Researcher: A phenylalanine sits on a helix at our site on the target, peptidyl-tRNA hydrolase from Nitrososphaeria.

The target sequence is: MSLEGDKVVMIFVVRSDIKMSKGQIAGKVADVTQYIIEECILRKYITYTTWKKFHGSRKIVLKVNSQREFYELHSKLLELSHEQSFPIKIVKDDQKIKIGDNTPIVLAFGPINRSKVEHIVAHLKLL

The starting minibinder is: GMSPVEKLLKAFGNAVTNASTDKEKRKVVKAVESMLKKMVESGAGDKDGKLSDEALKELYEAVKKAIKTAKSAQDAVQKVFELLLDALQ

Here is the predicted structure of the unmutated complex.
């Protein structure tokens, strides 16, 4: 049993190729956080309780520069989620001003052990 | 600091988040059972923690029962985690 070192985190991936204010980004991250938390409580995920009680509810916000990479990440995470139980959610733009309907804005997933997703997200930069 | 049972909950939660197979999950729950057994038998108890010696013994017996009656490795893990969490409330 390893008591070290791996962090349990919630991870967000934000589209940086879409022009959004700090407030718009903050609002979308908050929306998806609410969804993830509600799913964790409903499903009683141990990783959620562990994250909340012992990992400081740590959140990491990353970015991608294209819709193609965004959906490629989502596809890899969905595949992993069949093996590892964690929620995943895309929030799409509900503000049609500059982007059409159904444009993905933020992808969130976890809480999950960071080491289990490192191969998918290690190349991404912080927002 | 954390009490012995709080430390056990933390260690268990972290180990479960790392576990991938039924074998690993079963090993984790058996480790919890063994640690509780030692705490009860040694007389050290949940020193400076919330659990009386009687509550600790009840927790140990509940964990033993949960492991024995679980329908799967994941069921055992979930039941044991909830027992530890409930004991600390």
């Amino acid at each position: 049993m390893s008591l070290e070192g791996d962090k349990v985190v919630m991870i967000f991936v934000v589209r940086s190729d879409i022009k959004m204010s700090k407030g718009q980004i903050a609002g979308k991250v908050a929306d998806v956080t609410q969804y993830i938390i509600e799913e964790c409580i409903l499903r009683k995920y141990i990783t959620y309780t562990t994250w909340k009680k012992f990992h400081g509810s740590r959140k990491i916000v990353l970015k991608v520069n294209s819709q193609r990479e965004f959906y490629e990440l989502h596809s890899k995470l969905l595949e992993l989620s069949h093996e590892q139980s964690f929620p995943i959610k895309i929030v799409k733009d509900d503000q049609k001003i500059k982007i059409g309907d159904n444009t993905p804005i933020v992808l969130a997933f976890g809480p999950i052990n960071r080491s289990k997703v490192e191969h998918i997200v290690a190349h991404l930069k912080l927002l | 600091g954390m009490s012995p049972v709080e430390k056990l909950l933390k260690a268990f939660g972290n180990a479960v988040t790392n576990a991938s197979t039924d074998k690993e999950k079963r090993k984790v729950v058996k480790a919890v059972e063994s640690m509780l057994k030692k705490m009860v038998e040694s007389g050290a108890g949940d020193k400076d923690g919330k659990l009386s010696d009687e509550a600790l013994k009840e927790l140990y017996e509940a964990v033993k029962k949960a492991i024995k009656t679980a329908k799967s490795a994941q069921d055992a893990v979930q039941k044991v985690f909830e027992l530890l969490l409930d004991a600390l409330q």

Modeller: Binder helices 1 and 4 face that residue, F54, and its surroundings. All structures and binding outcomes here are computed, not measured. Each variant is compared with the template, the best design so far.

Researcher: Binder G13 grazes target I46 and T50, and E82 grazes target K44. If we make G13S and E82R, do we lose affinity?

Modeller: Yes, predicted affinity falls sharply, and no reliable pose emerges. Serine may crowd a close approach, or arginine may repel K44.

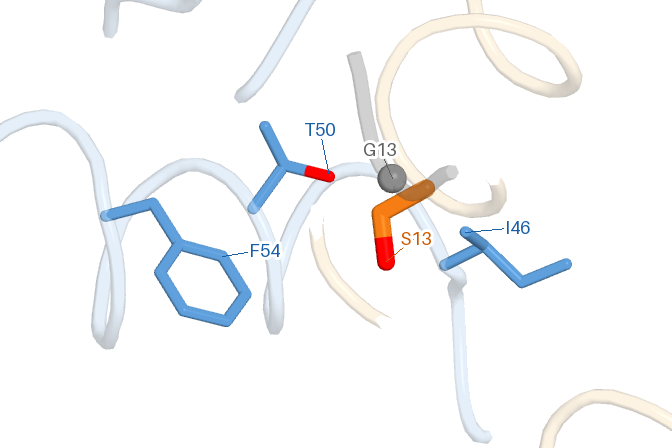
G13S near target I46, T50 and F54, with the old side chain gray, the new one orange and target residues blue. Each close-up shows one of several predicted models, with close polar atoms joined by dashes; the text follows the consensus of the predictions, so the two can differ.

Researcher: Binder A15 has no steady partner, while Q78 touches target I46 and hydrogen-bonds to the K44 backbone. What do A15W and Q78L do to the strength of the complex?

Modeller: They greatly weaken it in the prediction, leaving the pose uncertain. Leucine cannot make that side-chain bond, and tryptophan may be too bulky.

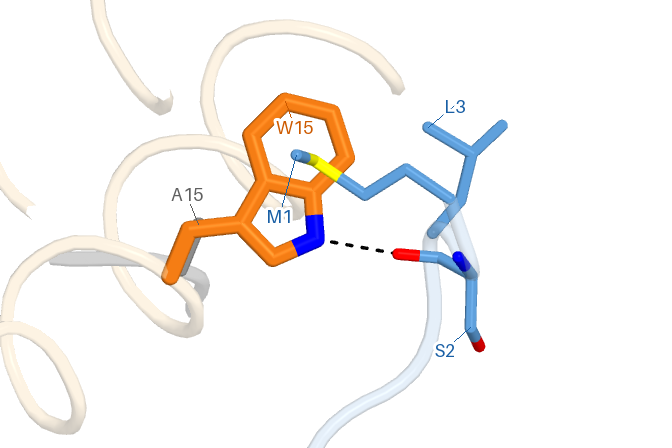
A15W near target M1, S2 and L3.

Researcher: Binder K10 rests against target F54. T17 contacts target V8, T47 and T50, and its backbone bonds to K116. Would K10P with T17V be worth keeping?

Modeller: No, predicted binding declines steeply, with no dependable pose. Proline may disrupt helix 1, though valine's effect cannot be separated.

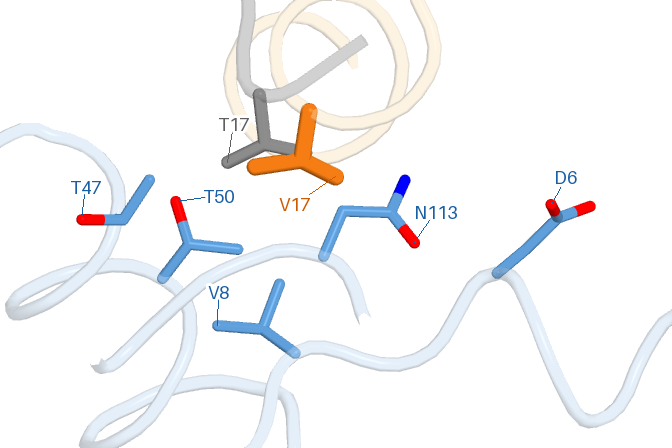
T17V near target V8, T47, T50 and N113.

Researcher: Binder F81 lies against target I46 and T49. Does F81M cost affinity?

Modeller: Yes, computed affinity falls. Methionine keeps both contacts, and new ones appear from binder G13 and V77, so contacts alone don't explain it. A flat ring may fit better than a flexible chain.

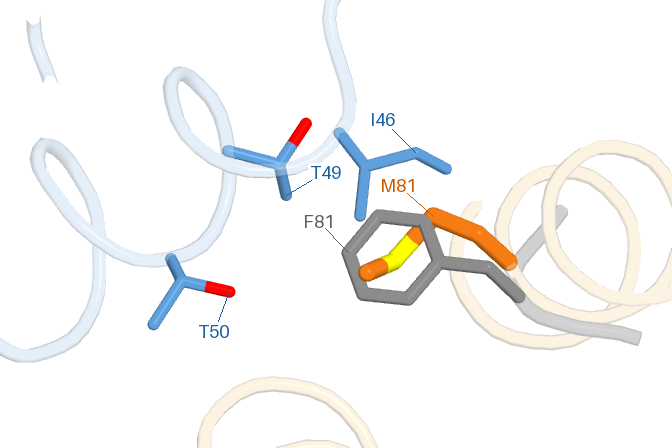
F81M beside target I46, T49 and T50.

Researcher: Binder N14 hydrogen-bonds to target H55. What does N14I do to the complex?

Modeller: It weakens it, by prediction. Isoleucine only brushes T50 and H55, and binder T17 loses its hold on V8, T50 and K116. Despite new contacts elsewhere, the polar link seems to help seat helix 1.

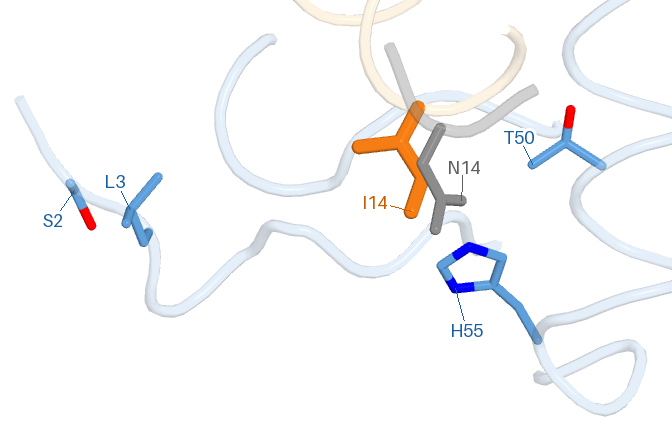
N14I beside target T50 and H55.

Researcher: Would F81H, replacing the ring against target I46 and T49, be worth keeping?

Modeller: Yes, predicted binding improves, and this becomes the template. Histidine keeps both contacts and adds hydrogen bonds to T49 and the K44 backbone, while binder F12 reaches I46. A polar ring probably suits this partly polar patch.

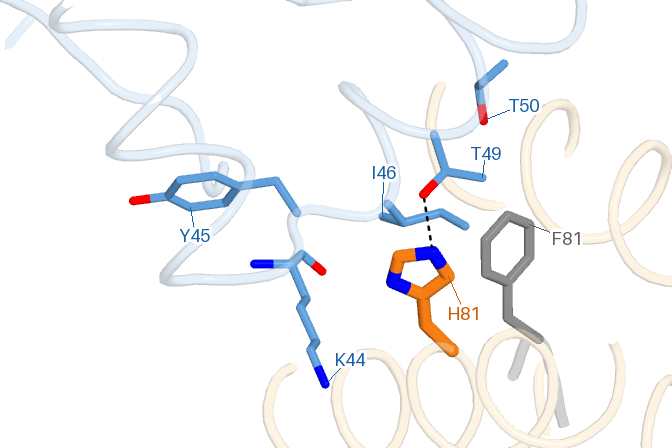
F81H beside target K44, I46 and T49.

Researcher: Binder F12 now touches target I46, and N14 bonds to target H55. Do we lose affinity with F12Q and N14Y?

Modeller: Yes, heavily, in a prediction that finds no convincing pose. Losing asparagine's bond may matter again, but so may removing the hydrophobic F12.

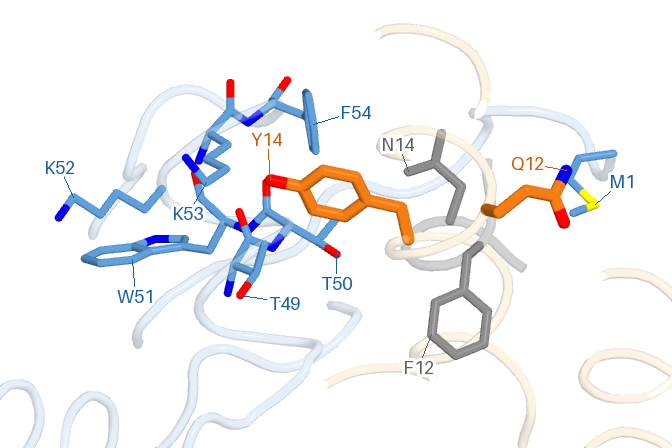
N14Y and F12Q, laid onto the template's pose, near target T50, K53 and F54.

Researcher: Binder M2, in a loop, skims target F54. How does M2W affect the strength of the complex?

Modeller: The modelled complex weakens. Tryptophan does settle against F54, so the contacts don't account for the decline.

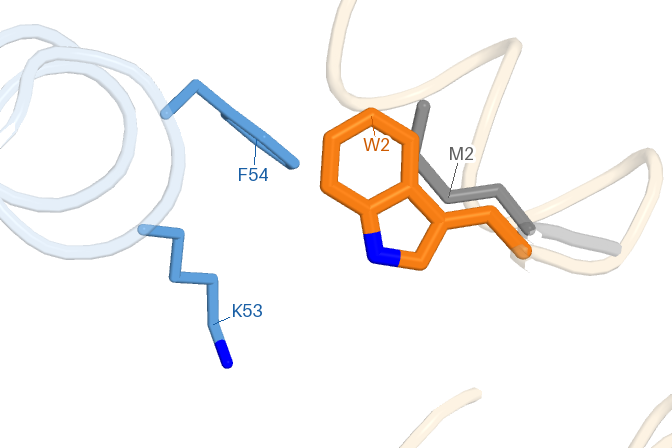
M2W beside target K53 and F54.

Researcher: Binder A15 now lies against target M1. Would A15F be worth adopting?

Modeller: No, predicted binding declines sharply. Phenylalanine finds no steady partner, and binder F12, N14 and T17 lose contact with I46, H55 and V8, respectively. Bulk here probably displaces helix 1, which would also fit the A15W variant.

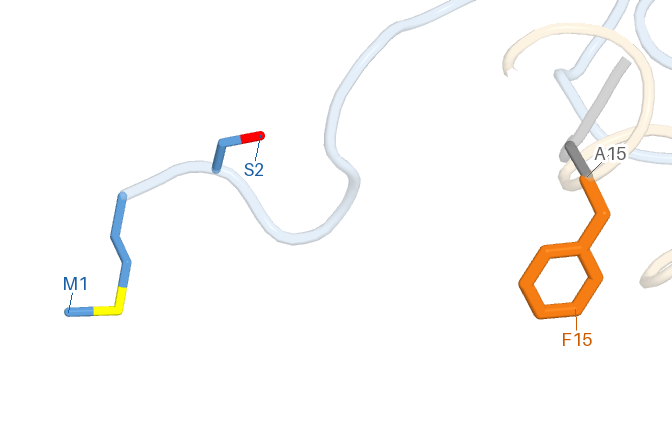
A15F near target M1 and S2.

Researcher: Binder S20, in a loop, grazes target Q84 and K116, while V29 has no steady target contact. Do S20D and V29A cost affinity?

Modeller: No, we gain predicted affinity, and both enter the template. D20 forms a salt bridge with K116, although binder T17 loses its backbone bond to that lysine. A29 stays off the interface. The charge pair is the likelier cause, but it isn't isolated.

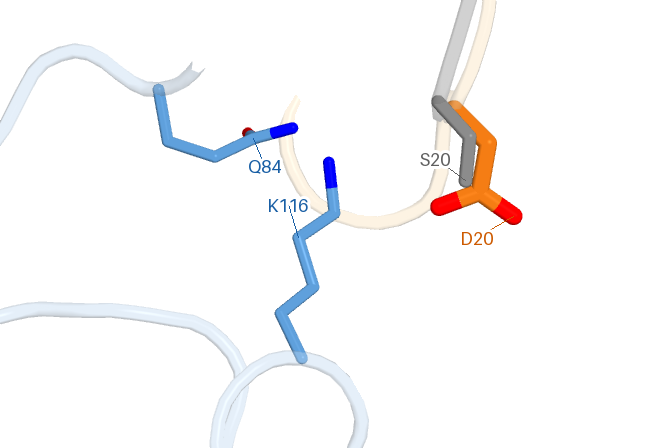
S20D beside target Q84 and K116.

Researcher: Binder H81 contacts target I46 and T49, hydrogen-bonding to the latter. What does H81S do to the complex?

Modeller: It weakens the modelled complex greatly. Serine keeps only I46, and elsewhere the D20 salt bridge and binder L9's contact with F54 vanish. Polarity without the ring's reach seems insufficient.

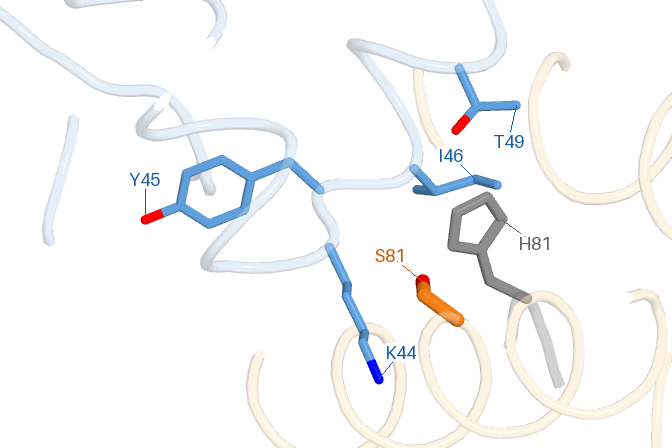
H81S beside target I46 and T49.

Researcher: Binder T17 touches target V8, T47 and T50, with a backbone bond to N113, and E82 leans on target K44. Are T17A and E82D worth keeping?

Modeller: Yes, computed binding improves, and both join the template. A17 gives up that packing, but its backbone bonds to both N113 and K116. D82 only skims K44, and binder L85 meets target K53. A smaller residue may let the end of helix 1 sit closer, though neither substitution can take sole credit.

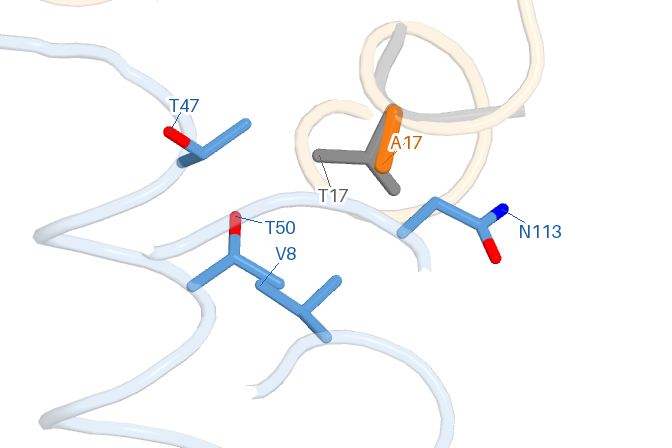
T17A near target V8, T47, T50 and N113.

Researcher: Binder M2 now rests on target F54, and D82 skims target K44. If we make M2E and D82A, do we lose affinity?

Modeller: Yes, predicted affinity drops steeply. E2 hardly reaches F54, and A82 has no steady partner. A charge beside the aromatic ring may hurt, as may removing the acid near K44.

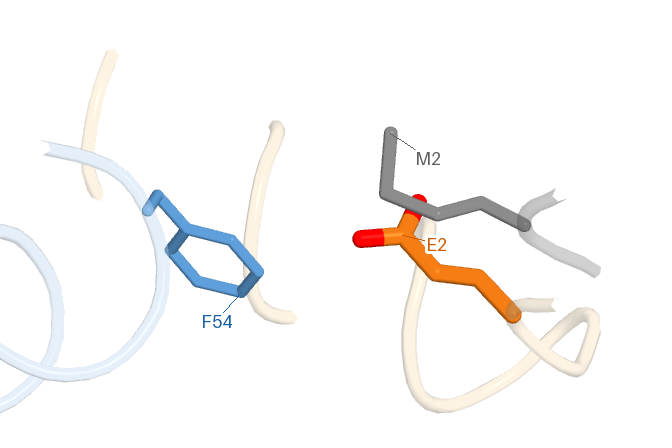
M2E beside target F54.

Researcher: Binder K25 lightly touches target E83, and Q74 does the same with target I46. What do K25D and Q74M do to the complex?

Modeller: They weaken it severely in the prediction, and no trustworthy pose remains. Aspartate could repel E83, but such faint contacts explain little.

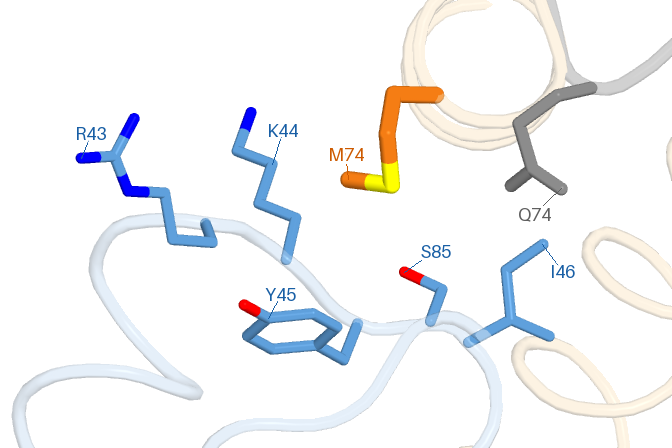
Q74M, laid onto the template's pose, near target R43, K44 and I46.

Researcher: Binder N18 hydrogen-bonds to target N113, and the A19 backbone bonds to target K116. Would N18T with A19D be worth adopting?

Modeller: No, expected binding declines. T18 merely brushes D6, N113 and K116, and D19 has no steady contact. Binder D20 gains a bond to target Q84, which apparently doesn't make up for those lost.

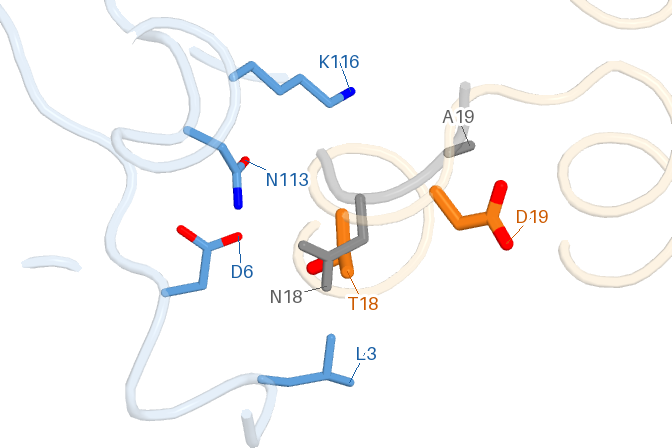
N18T and A19D near target D6, N113 and K116.

Researcher: Binder L9 and K10 both lie against target F54. Do L9Y and K10F cost affinity?

Modeller: Yes, computed affinity falls a long way, without a credible pose. The rings may crowd a surface that leucine and lysine's aliphatic stem already cover.

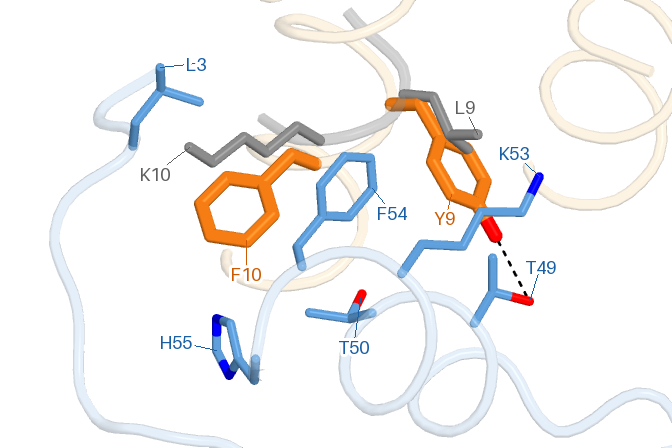
L9Y and K10F near target K53, F54 and H55.

Researcher: Binder G13 grazes target T50, and D20 pairs with target K116. What do G13H and D20E do to the complex?

Modeller: They greatly weaken predicted binding, and the pose is unresolved. Glutamate keeps the charge, so I suspect crowding at position 13, as with G13S, though neither variant isolates it.

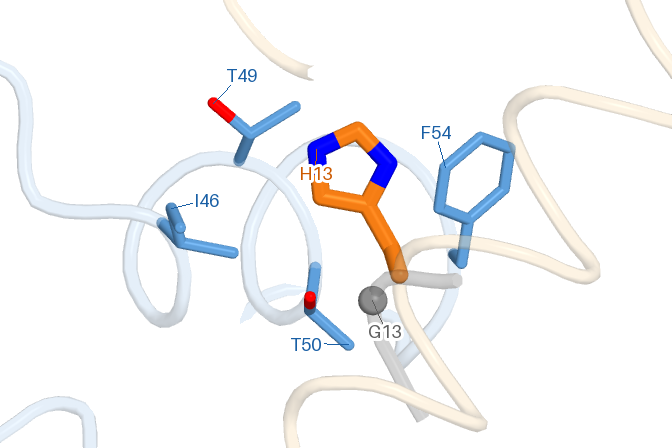
G13H near target I46, T49, T50 and F54.

Researcher: Binder F12 now just brushes target I46, and D20 has its salt bridge to target K116. Would F12Y with D20Y be worth keeping?

Modeller: No, modelled binding declines. Y12 has no steady partner, and Y20 only skims Q84 and K116. Losing the charge pair is a plausible reason, though Y12 may contribute.

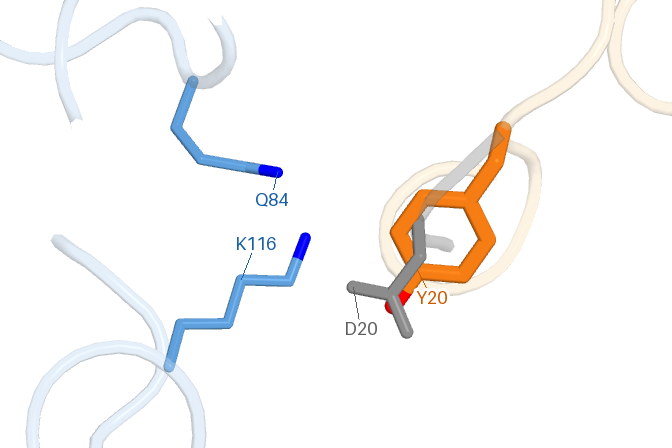
D20Y beside target Q84 and K116.

Researcher: Which design comes out best overall?

Modeller: The template carrying T17A, S20D, V29A, F81H and E82D. It has a confidently modelled interface and is predicted to bind far better than the start.

Its sequence is: GMSPVEKLLKAFGNAVANADTDKEKRKVAKAVESMLKKMVESGAGDKDGKLSDEALKELYEAVKKAIKTAKSAQDAVQKVHDLLLDALQ

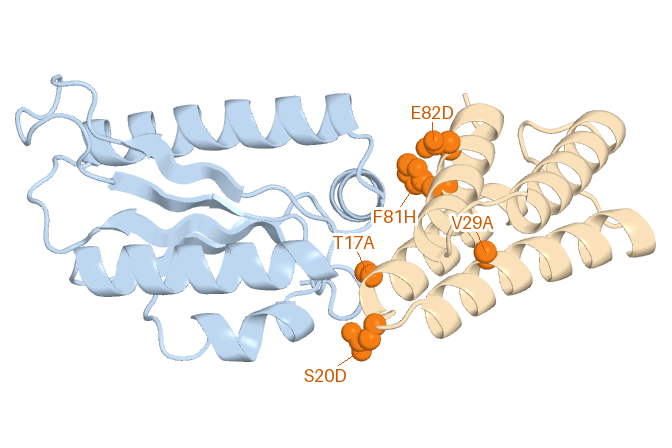
The final complex, with the target pale blue, the binder pale orange and side chains that differ from the start as orange spheres.

Researcher: What does this target want from a binder?

Modeller: The predictions favor aliphatic packing around target F54, from binder M2, L9 and K10, and around target I46, from V16 and V77, with L85 against target K53. At binder position 81 they favor histidine, a ring that both packs and hydrogen-bonds to target T49.

Polar links complete the interface: binder N14 to target H55, N18 to N113, and Q78 to the K44 backbone. Target K116 takes an aspartate at binder position 20 and backbone bonds from A17 and A19.

They disfavor bulk at binder position 15, tryptophan at 2, isoleucine at 14, and methionine or serine at 81. Paired substitutions also suggest, less firmly, keeping glycine at 13 and an acid at 82, and avoiding proline in helix 1 or aromatic rings at 9 and 10.